Student: The target is the mitochondrial ATP synthase subunit gamma (ATPC) of Arabidopsis thaliana: ISTQVVRNRMKSVKNIQKITKAMKMVAASKLRAVQGRAENSRGLWQPFTALLGDNPSIDVKKSVVVTLSSDKGLCGGINSTVVKVSRALYKLNAGPEKEVQFVIVGEKAKAIMFRDSKNDIVLSVTELNKNPLNYAQVSVLADDILKNVEFDALRIVYNKFHSVVAFLPTVSTVLSPEIIEKESEIGGKLGELDSYEIEGGETKGEILQNLAEFQFSCVMFNAVLENACSEMGARMSAMDSSSRNAGEMLDRLTLTYNRTRQASITTELIEIISGASALEAAK

The starting nanobody is: EVQLVESGGGVVQPGRSLRLSCAASGFTFSDYAMHWVRQAPGKGLEWIGNIYYSGSTFYNPSLKSLVTISRDDSTNTLYLQMNSLRAEDTAIYYCARLPKYYSWSGPRLSFDYWGKGTLVTVSS

The two are predicted to dock like this:
Amino acid sequence: ISTQVVRNRMKSVKNIQKITKAMKMVAASKLRAVQGRAENSRGLWQPFTALLGDNPSIDVKKSVVVTLSSDKGLCGGINSTVVKVSRALYKLNAGPEKEVQFVIVGEKAKAIMFRDSKNDIVLSVTELNKNPLNYAQVSVLADDILKNVEFDALRIVYNKFHSVVAFLPTVSTVLSPEIIEKESEIGGKLGELDSYEIEGGETKGEILQNLAEFQFSCVMFNAVLENACSEMGARMSAMDSSSRNAGEMLDRLTLTYNRTRQASITTELIEIISGASALEAAK
Amino acid sequence: EVQLVESGGGVVQPGRSLRLSCAASGFTFSDYAMHWVRQAPGKGLEWIGNIYYSGSTFYNPSLKSLVTISRDDSTNTLYLQMNSLRAEDTAIYYCARLPKYYSWSGPRLSFDYWGKGTLVTVSS
């Protein structure tokens, strides 16, 4: 092993260390930009869910699983986790006379699920996070989804942000107006809605439709923000680990370089001494 | 080139059934969701329903009991079966293709290719 080979590897490892440190700092900046908004959006839809219900175990004929993932990798297990939960939901809800379809947000879950679930994917969207996220943009995405699927229950799978070292796989369920009406006839939550005066010419069905659509938009907004935070947190952790590993590798290479350099110097000195000895003997 | 060609339109009596076809070419038909849309004289476009490559169908609730959409991926053909036709079903019927995958930074989700349409007239 030559000292030049070791030096070239040291340069490569040092460059990797610099790149991973920069990526960590970018992820940290992006996390701070979105974290407060995610936290503030957590309570936005809770009153509507309390009124309309979200029963995650309800047995329905048509389920749509909305899988939120990232467009870029190097963010730990956030993408594989949502795919695992989405597949579990498929197994729980698929069967005779039951349909499960996927809507996928993000390139990473699409890539994983395309291999074995392609025929169940009805819509896939990438590059959502390329622009700053706001409610208006996410509400347009929600409308795109609603226009392209028929469902009894929408189940949104995402990683709720807990900290830079922890994210919580989460499923939020939004029920169709038809299911909400059927459940209210049995369980009475919508009877609380009947206690309120309804003004204008709108029917109960139109009001339920509007509320369910708003609920979905709000849940999607929070879920997208939460998953973005979890992605950035996981990326910070992954880049920190990679940078530390590069640093440790650089330390080992430095030791190897010093040993190789000493061996080369010793060999050169032996050759000089041997050459000088050969020259004296020839004399 | 992507092409969609509808056929099977014509004059039918009320109460009868009619099956429309849409021949697709220029793309991998089995990868796309396909839609039927109609436009009655003097009115806007009305979405009838769709069928995904999995075979799953979704219908306009006002038409759900009257129509059936199917596809044959071996012949690249989309079908619309209409039953119990009424005078109000008189319209030009179009098949349309919706992109299955889209980028948020690119063109918005909309039908990217349409057929020329086939006229269905329901009259006695």

Tutor: The structures here are modeled, so every effect on binding is a prediction rather than a measurement.

Student: Numbering each chain sequentially, what do p.Leu98Val, p.Pro99Thr and p.Pro107Thr do in the binder's CDR3?

Tutor: Predicted binding stays equally poor. Replacing prolines should loosen the loop, but neither this variant nor the starting design docks convincingly. The start remains the running best.

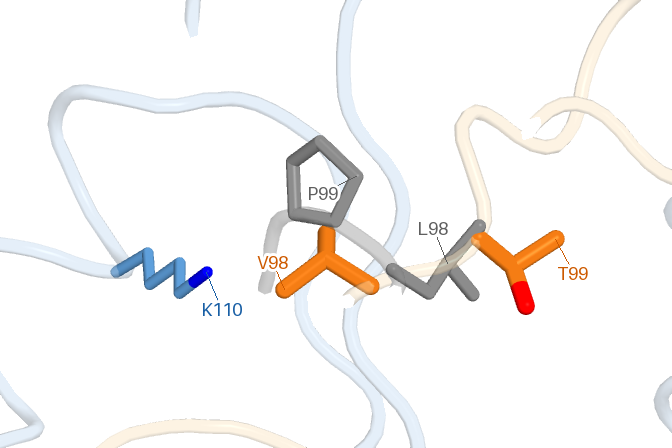
Binder p.Leu98Val and p.Pro99Thr near target Lys110, with the old binder overlaid on the new pose, old side chains gray, new ones orange and target residues blue. Here and below, any dashes link polar atoms that lie close in one sampled model; the text counts only contacts that most of the models share.

Student: What about p.Ser105Pro with p.Pro107Thr?

Tutor: The pair is computed to be neutral. Shifting a proline along CDR3 still yields no reliable placement, so the start stays.

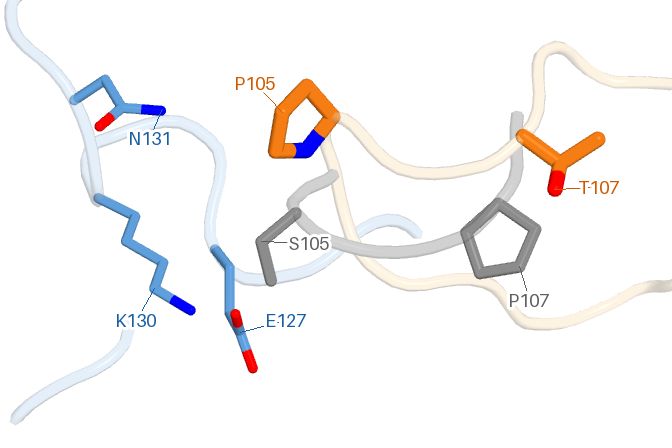
Binder p.Ser105Pro and p.Pro107Thr with target Glu127, Lys130 and Asn131.

Student: And p.Pro107Tyr alone?

Tutor: It is predicted to boost binding greatly and becomes the running best. The nanobody now adopts a defined pose, although Tyr107 only grazes Val140 and Asp144 on a target helix. Such light contact hardly explains the gain; a changed CDR3 shape might.

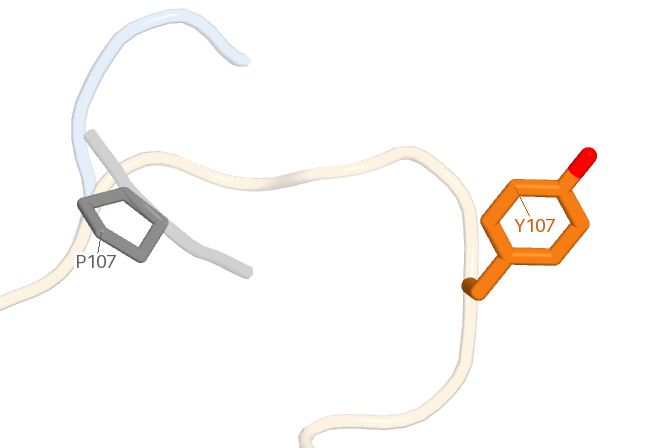
Binder p.Pro107Tyr, with the old binder overlaid on the new pose.

Student: How do p.Tyr52Trp, p.Arg97Lys and p.Tyr107Thr fare?

Tutor: They are computed to be strongly unfavorable, leaving no dependable pose. In the running best, CDR2's Tyr52 hydrogen-bonds to the backbone of target Leu146 and lies against target Asn148, Val149 and Glu150, while binder Arg97 has no stable contact. Tryptophan is bulkier and lacks the hydroxyl, but losing Tyr107 could also be responsible.

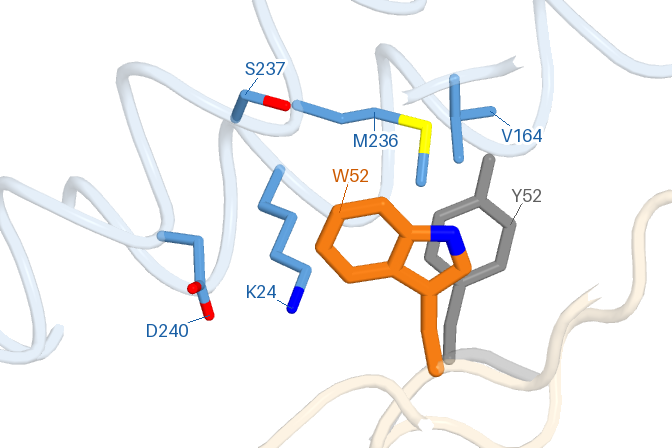
Overlay of binder p.Tyr52Trp with target Lys24, Val164, Met236, Ser237 and Asp240.

Student: What happens with p.Ser105Gly and p.Tyr107Ser?

Tutor: This variant is predicted to diminish binding sharply. Binder Ser105 has no lasting contact to lose and Tyr107 only faint ones, yet docking becomes uncertain. Two smaller residues may leave CDR3 too mobile.

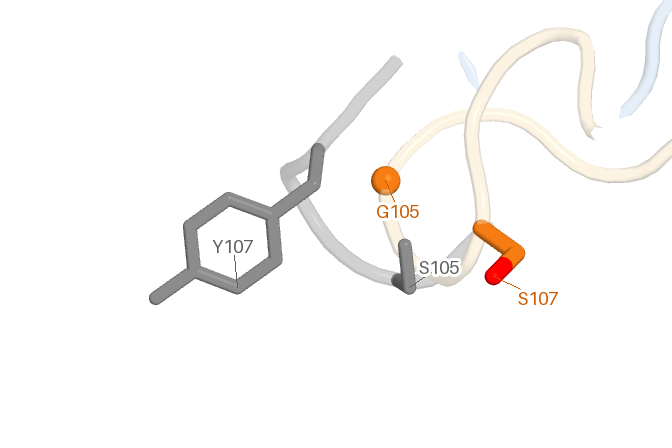
Overlay of binder p.Tyr107Ser and p.Ser105Gly.

Student: And p.Tyr53His with p.Tyr107Thr?

Tutor: Together they are computed to be very unfavorable. CDR2's Tyr53 hydrogen-bonds to target Gln101 and rests against it and target Val122, whereas the variant finds no convincing placement. Histidine offers less surface, though its effect cannot be separated from that of Thr107.

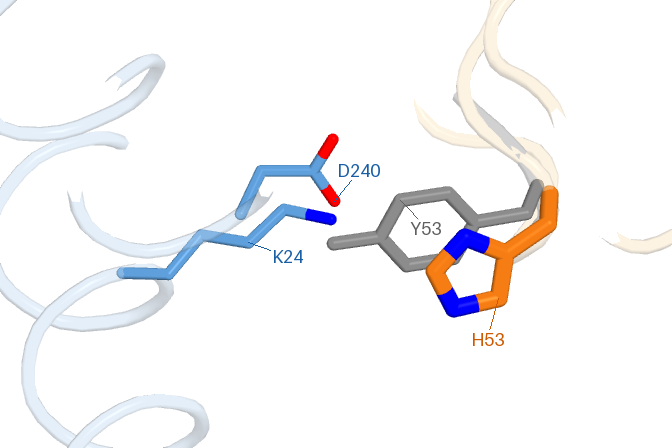
Overlay of binder p.Tyr53His with target Lys24 and Asp240.

Student: Suppose p.Tyr107Thr comes with p.Pro99Ser instead?

Tutor: That is predicted to diminish binding severely, and the pose is lost. Binder Pro99 only brushes target Leu123, so any contribution may lie in stiffening CDR3. Every variant removing Tyr107 from this running best has lost its pose, which suggests that the tyrosine matters in this background.

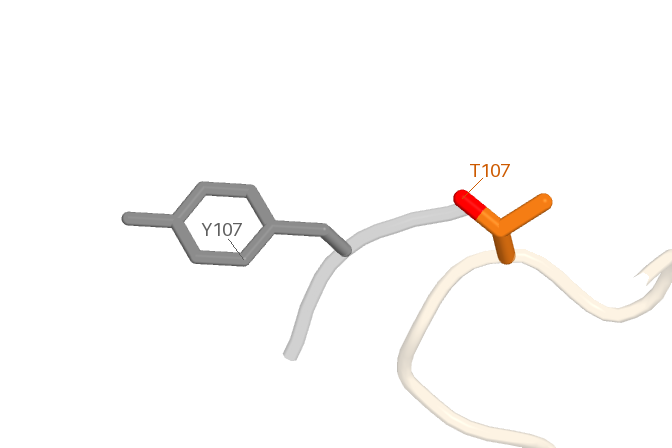
Overlay of binder p.Tyr107Thr.

Student: What of p.Tyr107Ser and p.Leu109Ile?

Tutor: They are computed to be highly unfavorable, again without reliable docking. Binder Leu109 leans on target Asp144 and hydrogen-bonds to it through its own backbone. Isoleucine, branched nearer the backbone, might disturb that, but Tyr107 is gone too.

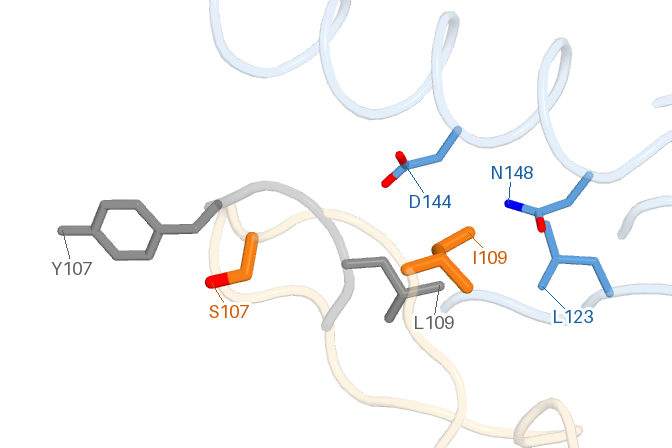
Binder p.Leu109Ile and p.Tyr107Ser with target Leu123, Asp144 and Asn148.

Student: How about p.Tyr32His, p.Ala33Ser, p.Leu98Phe, p.Tyr107Thr and p.Tyr113Val together?

Tutor: The combination is predicted to boost binding, and all five enter the running best. In CDR1, Ala33 only grazes target Asn148, whereas Ser33 sits against it and hydrogen-bonds to its backbone. In CDR3, Leu98 meets just that asparagine, while the larger Phe98 also reaches target Leu123 and Asp144. Binder Thr107 skims target Val140, and positions 32 and 113 have no stable contact before or after.

Elsewhere, binder His35 gains a hydrogen bond to target Asn148, and binder Trp47 and Phe58 settle against target Lys147, although Leu109 loses its backbone bond. A fuller grip on this helix may make Tyr107 dispensable, but no single substitution can take the credit.

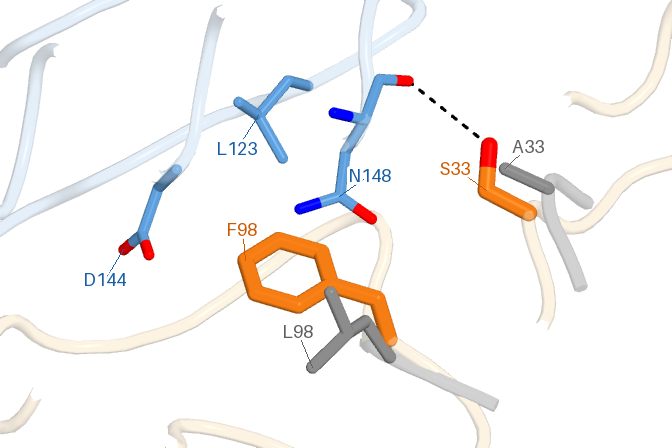
Binder p.Leu98Phe and p.Ala33Ser with target Leu123, Asp144 and Asn148.

Student: What follows from p.Ser30Asp and p.Ser33Thr in CDR1?

Tutor: Predicted binding is essentially unchanged, and neither is kept. Binder Thr33 preserves serine's hydroxyl and its contacts with target Asn148, while position 30 has no steady partner. Binder Ser103 gains contact with target Glu127, but Tyr53 and Tyr102 lose hydrogen bonds to target Gln101 and Asp144, respectively.

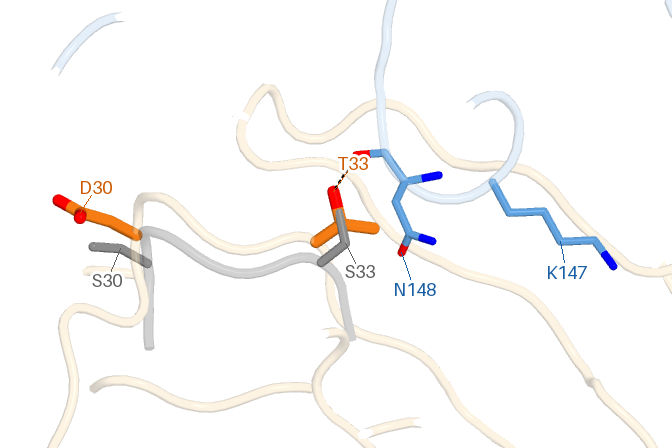
Binder p.Ser33Thr and p.Ser30Asp with target Lys147 and Asn148.

Student: And p.Trp104Tyr in CDR3?

Tutor: It is computed to be probably unfavorable, so tryptophan stays. Trp104 covers target Val125, Leu128, Gln137, Val140 and Leu141. Tyrosine keeps the backbone pairing with target Thr126 and adds a hydrogen bond to the backbone of target Gln137, but no longer reaches Val140 or Leu141. This largely hydrophobic patch seems to prefer the bigger ring system.

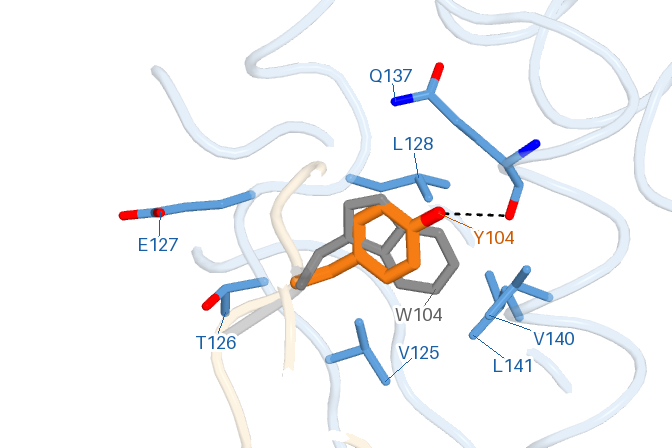
Binder p.Trp104Tyr with target Val125, Thr126, Glu127, Leu128, Gln137, Val140 and Leu141.

Student: What about p.Ser33Thr with p.Tyr53His?

Tutor: This pair is predicted to diminish binding. Binder Thr33 still bonds to the backbone of target Asn148, and His53 to target Gln101, but tyrosine's contact with target Val122 disappears. Neighboring Tyr52 also loses its hold on target Leu146 and Lys147, suggesting a less well seated CDR2.

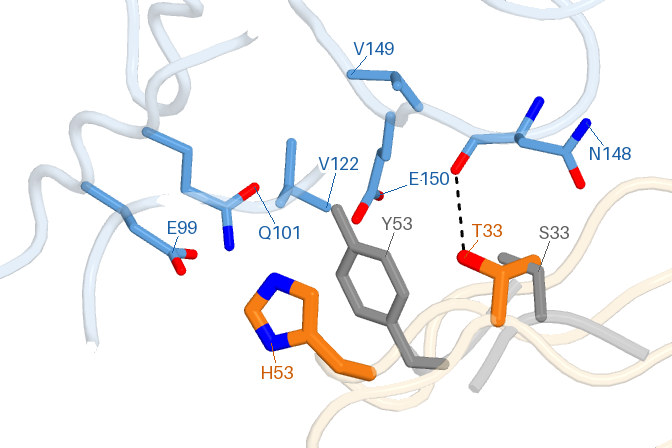
Binder p.Tyr53His and p.Ser33Thr with target residues including Gln101, Val122 and Asn148.

Student: And p.Ser33Thr with p.Val113Tyr?

Tutor: That variant is computed to be favorable and becomes the running best. Binder Thr33 retains serine's contacts with target Asn148, and Tyr53 gains a hydrogen bond to the backbone of target Glu150. Like valine, the restored Tyr113 has no steady target contact. It may support CDR3 indirectly, although its effect is not isolated.

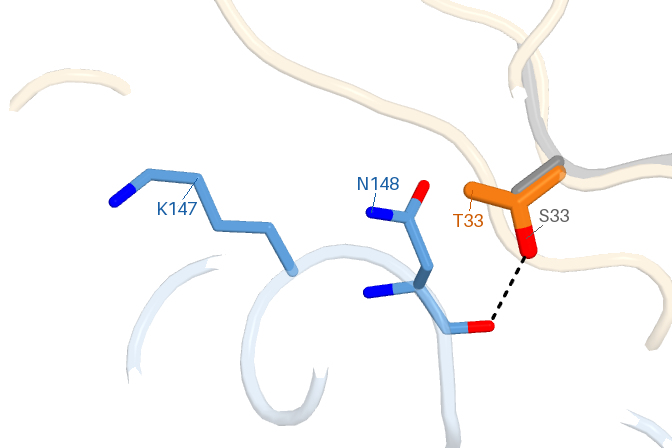
Binder p.Ser33Thr with target Lys147 and Asn148.

Student: How do p.His32Tyr, p.Thr33Gln and p.Tyr113Val compare?

Tutor: They are predicted to diminish binding greatly. Binder Gln33 loses threonine's hydrogen bond and only brushes target Asn148. Binder His35 lets go of target Lys147 and Asn148, and Trp47 of that same lysine. Glutamine may be too long here, though positions 32 and 113 could contribute without contacting the target.

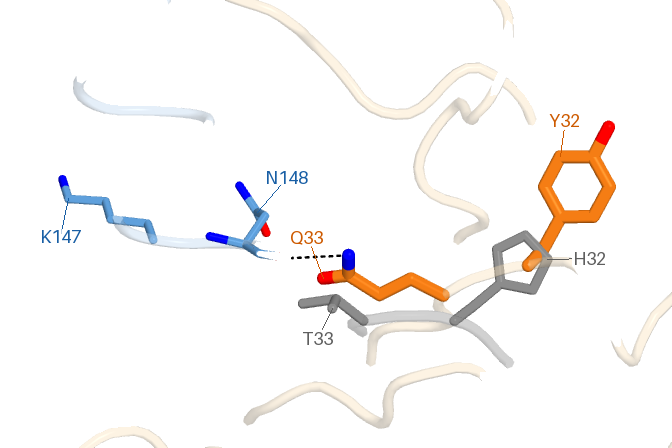
Binder p.Thr33Gln and p.His32Tyr with target Lys147 and Asn148.

Student: What does p.Thr33Val do by itself?

Tutor: It is computed to be unfavorable. Valine resembles threonine in shape and still rests against target Asn148, but the hydrogen bond to that residue's backbone is gone. This single substitution suggests that the hydroxyl matters beyond filling space.

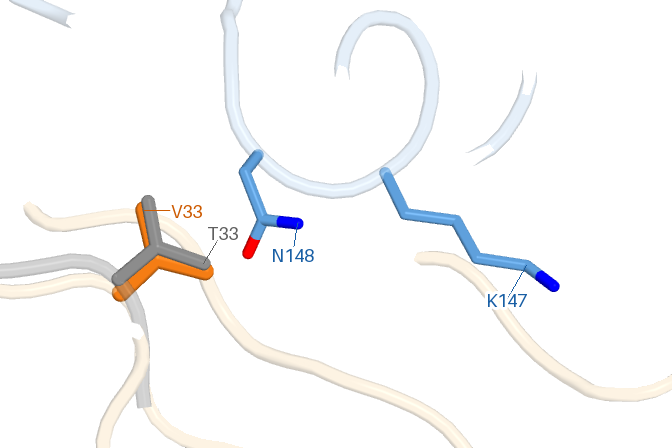
Binder p.Thr33Val with target Lys147 and Asn148.

Student: And p.His32Tyr, p.Thr33Val and p.Tyr53His combined?

Tutor: The set is predicted to diminish binding. Binder Val33 scarcely reaches target Asn148, and His53 keeps the hydrogen bond to target Gln101 but loses the one to the backbone of target Glu150. Binder position 32 remains without a partner. Looser contacts in both CDR1 and CDR2 plausibly share the blame.

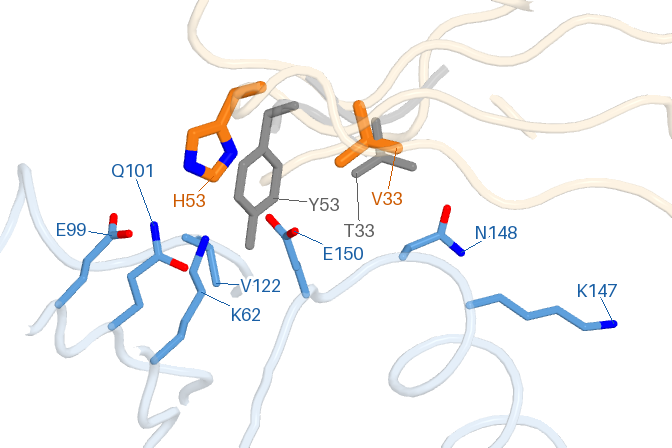
Binder p.Tyr53His and p.Thr33Val with target residues including Gln101, Asn148 and Glu150.

Student: What about p.Leu109Glu in CDR3?

Tutor: It is predicted to boost binding slightly and is kept. Leu109 lightly touches target Asp144 and Lys147, whereas Glu109 makes no lasting contact, and binder His35 and Phe58 lose contact with that lysine. The contacts do not explain the gain, and no salt bridge from the glutamate appears.

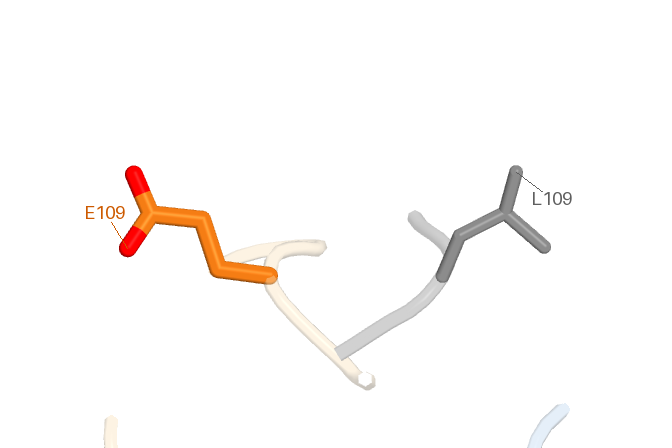
Overlay of binder p.Leu109Glu.

Student: Which design is best overall?

Tutor: That variant, whose predicted binding is far better than the start's, with moderate confidence in its interface. It carries p.Tyr32His, p.Ala33Thr, p.Leu98Phe, p.Pro107Thr and p.Leu109Glu: EVQLVESGGGVVQPGRSLRLSCAASGFTFSDHTMHWVRQAPGKGLEWIGNIYYSGSTFYNPSLKSLVTISRDDSTNTLYLQMNSLRAEDTAIYYCARFPKYYSWSGTRESFDYWGKGTLVTVSS

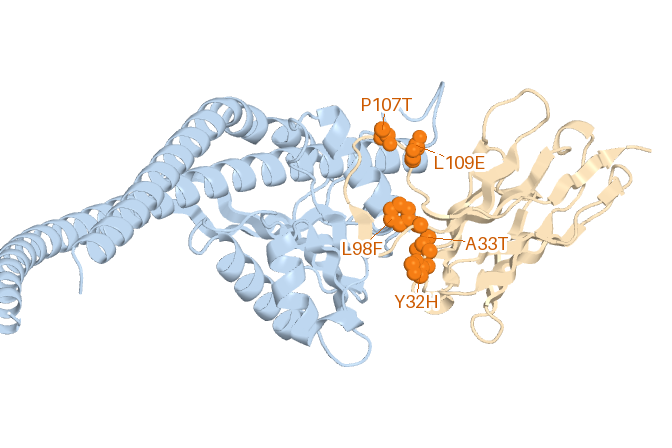
The final complex, with the target pale blue, the binder pale orange and side chains differing from the start as orange spheres.

Student: So what does this target want from a binder?

Tutor: The predictions favor a CDR3 that pairs with a target strand, with the backbones of Lys100, Tyr102 and Trp104 bonding to those of target Ser124 and Thr126. Large aromatics cover the nearby surface: Trp104 on the hydrophobic patch around target Val140 and Leu141, and Phe98 between target Leu123 and Asn148. Binder Tyr102 and Ser110 supply hydrogen bonds to target Asp144.

They also favor a close fit around target Lys147 and Asn148, with a small hydroxyl-bearing residue at binder position 33, supported by His35, Asn50 and framework Trp47. In CDR2, Tyr52 and Tyr53 combine ring contact with hydrogen bonds, while Ser54 and Ser56 bond to target Glu150.

The models argue against valine at binder position 33 and probably tyrosine at 104. Binder Gln33, Trp52 and His53 also look risky, though they appear only in combinations. Positions 107, 109 and perhaps 113 can matter despite little contact, so each needs judging together with the rest of its loop.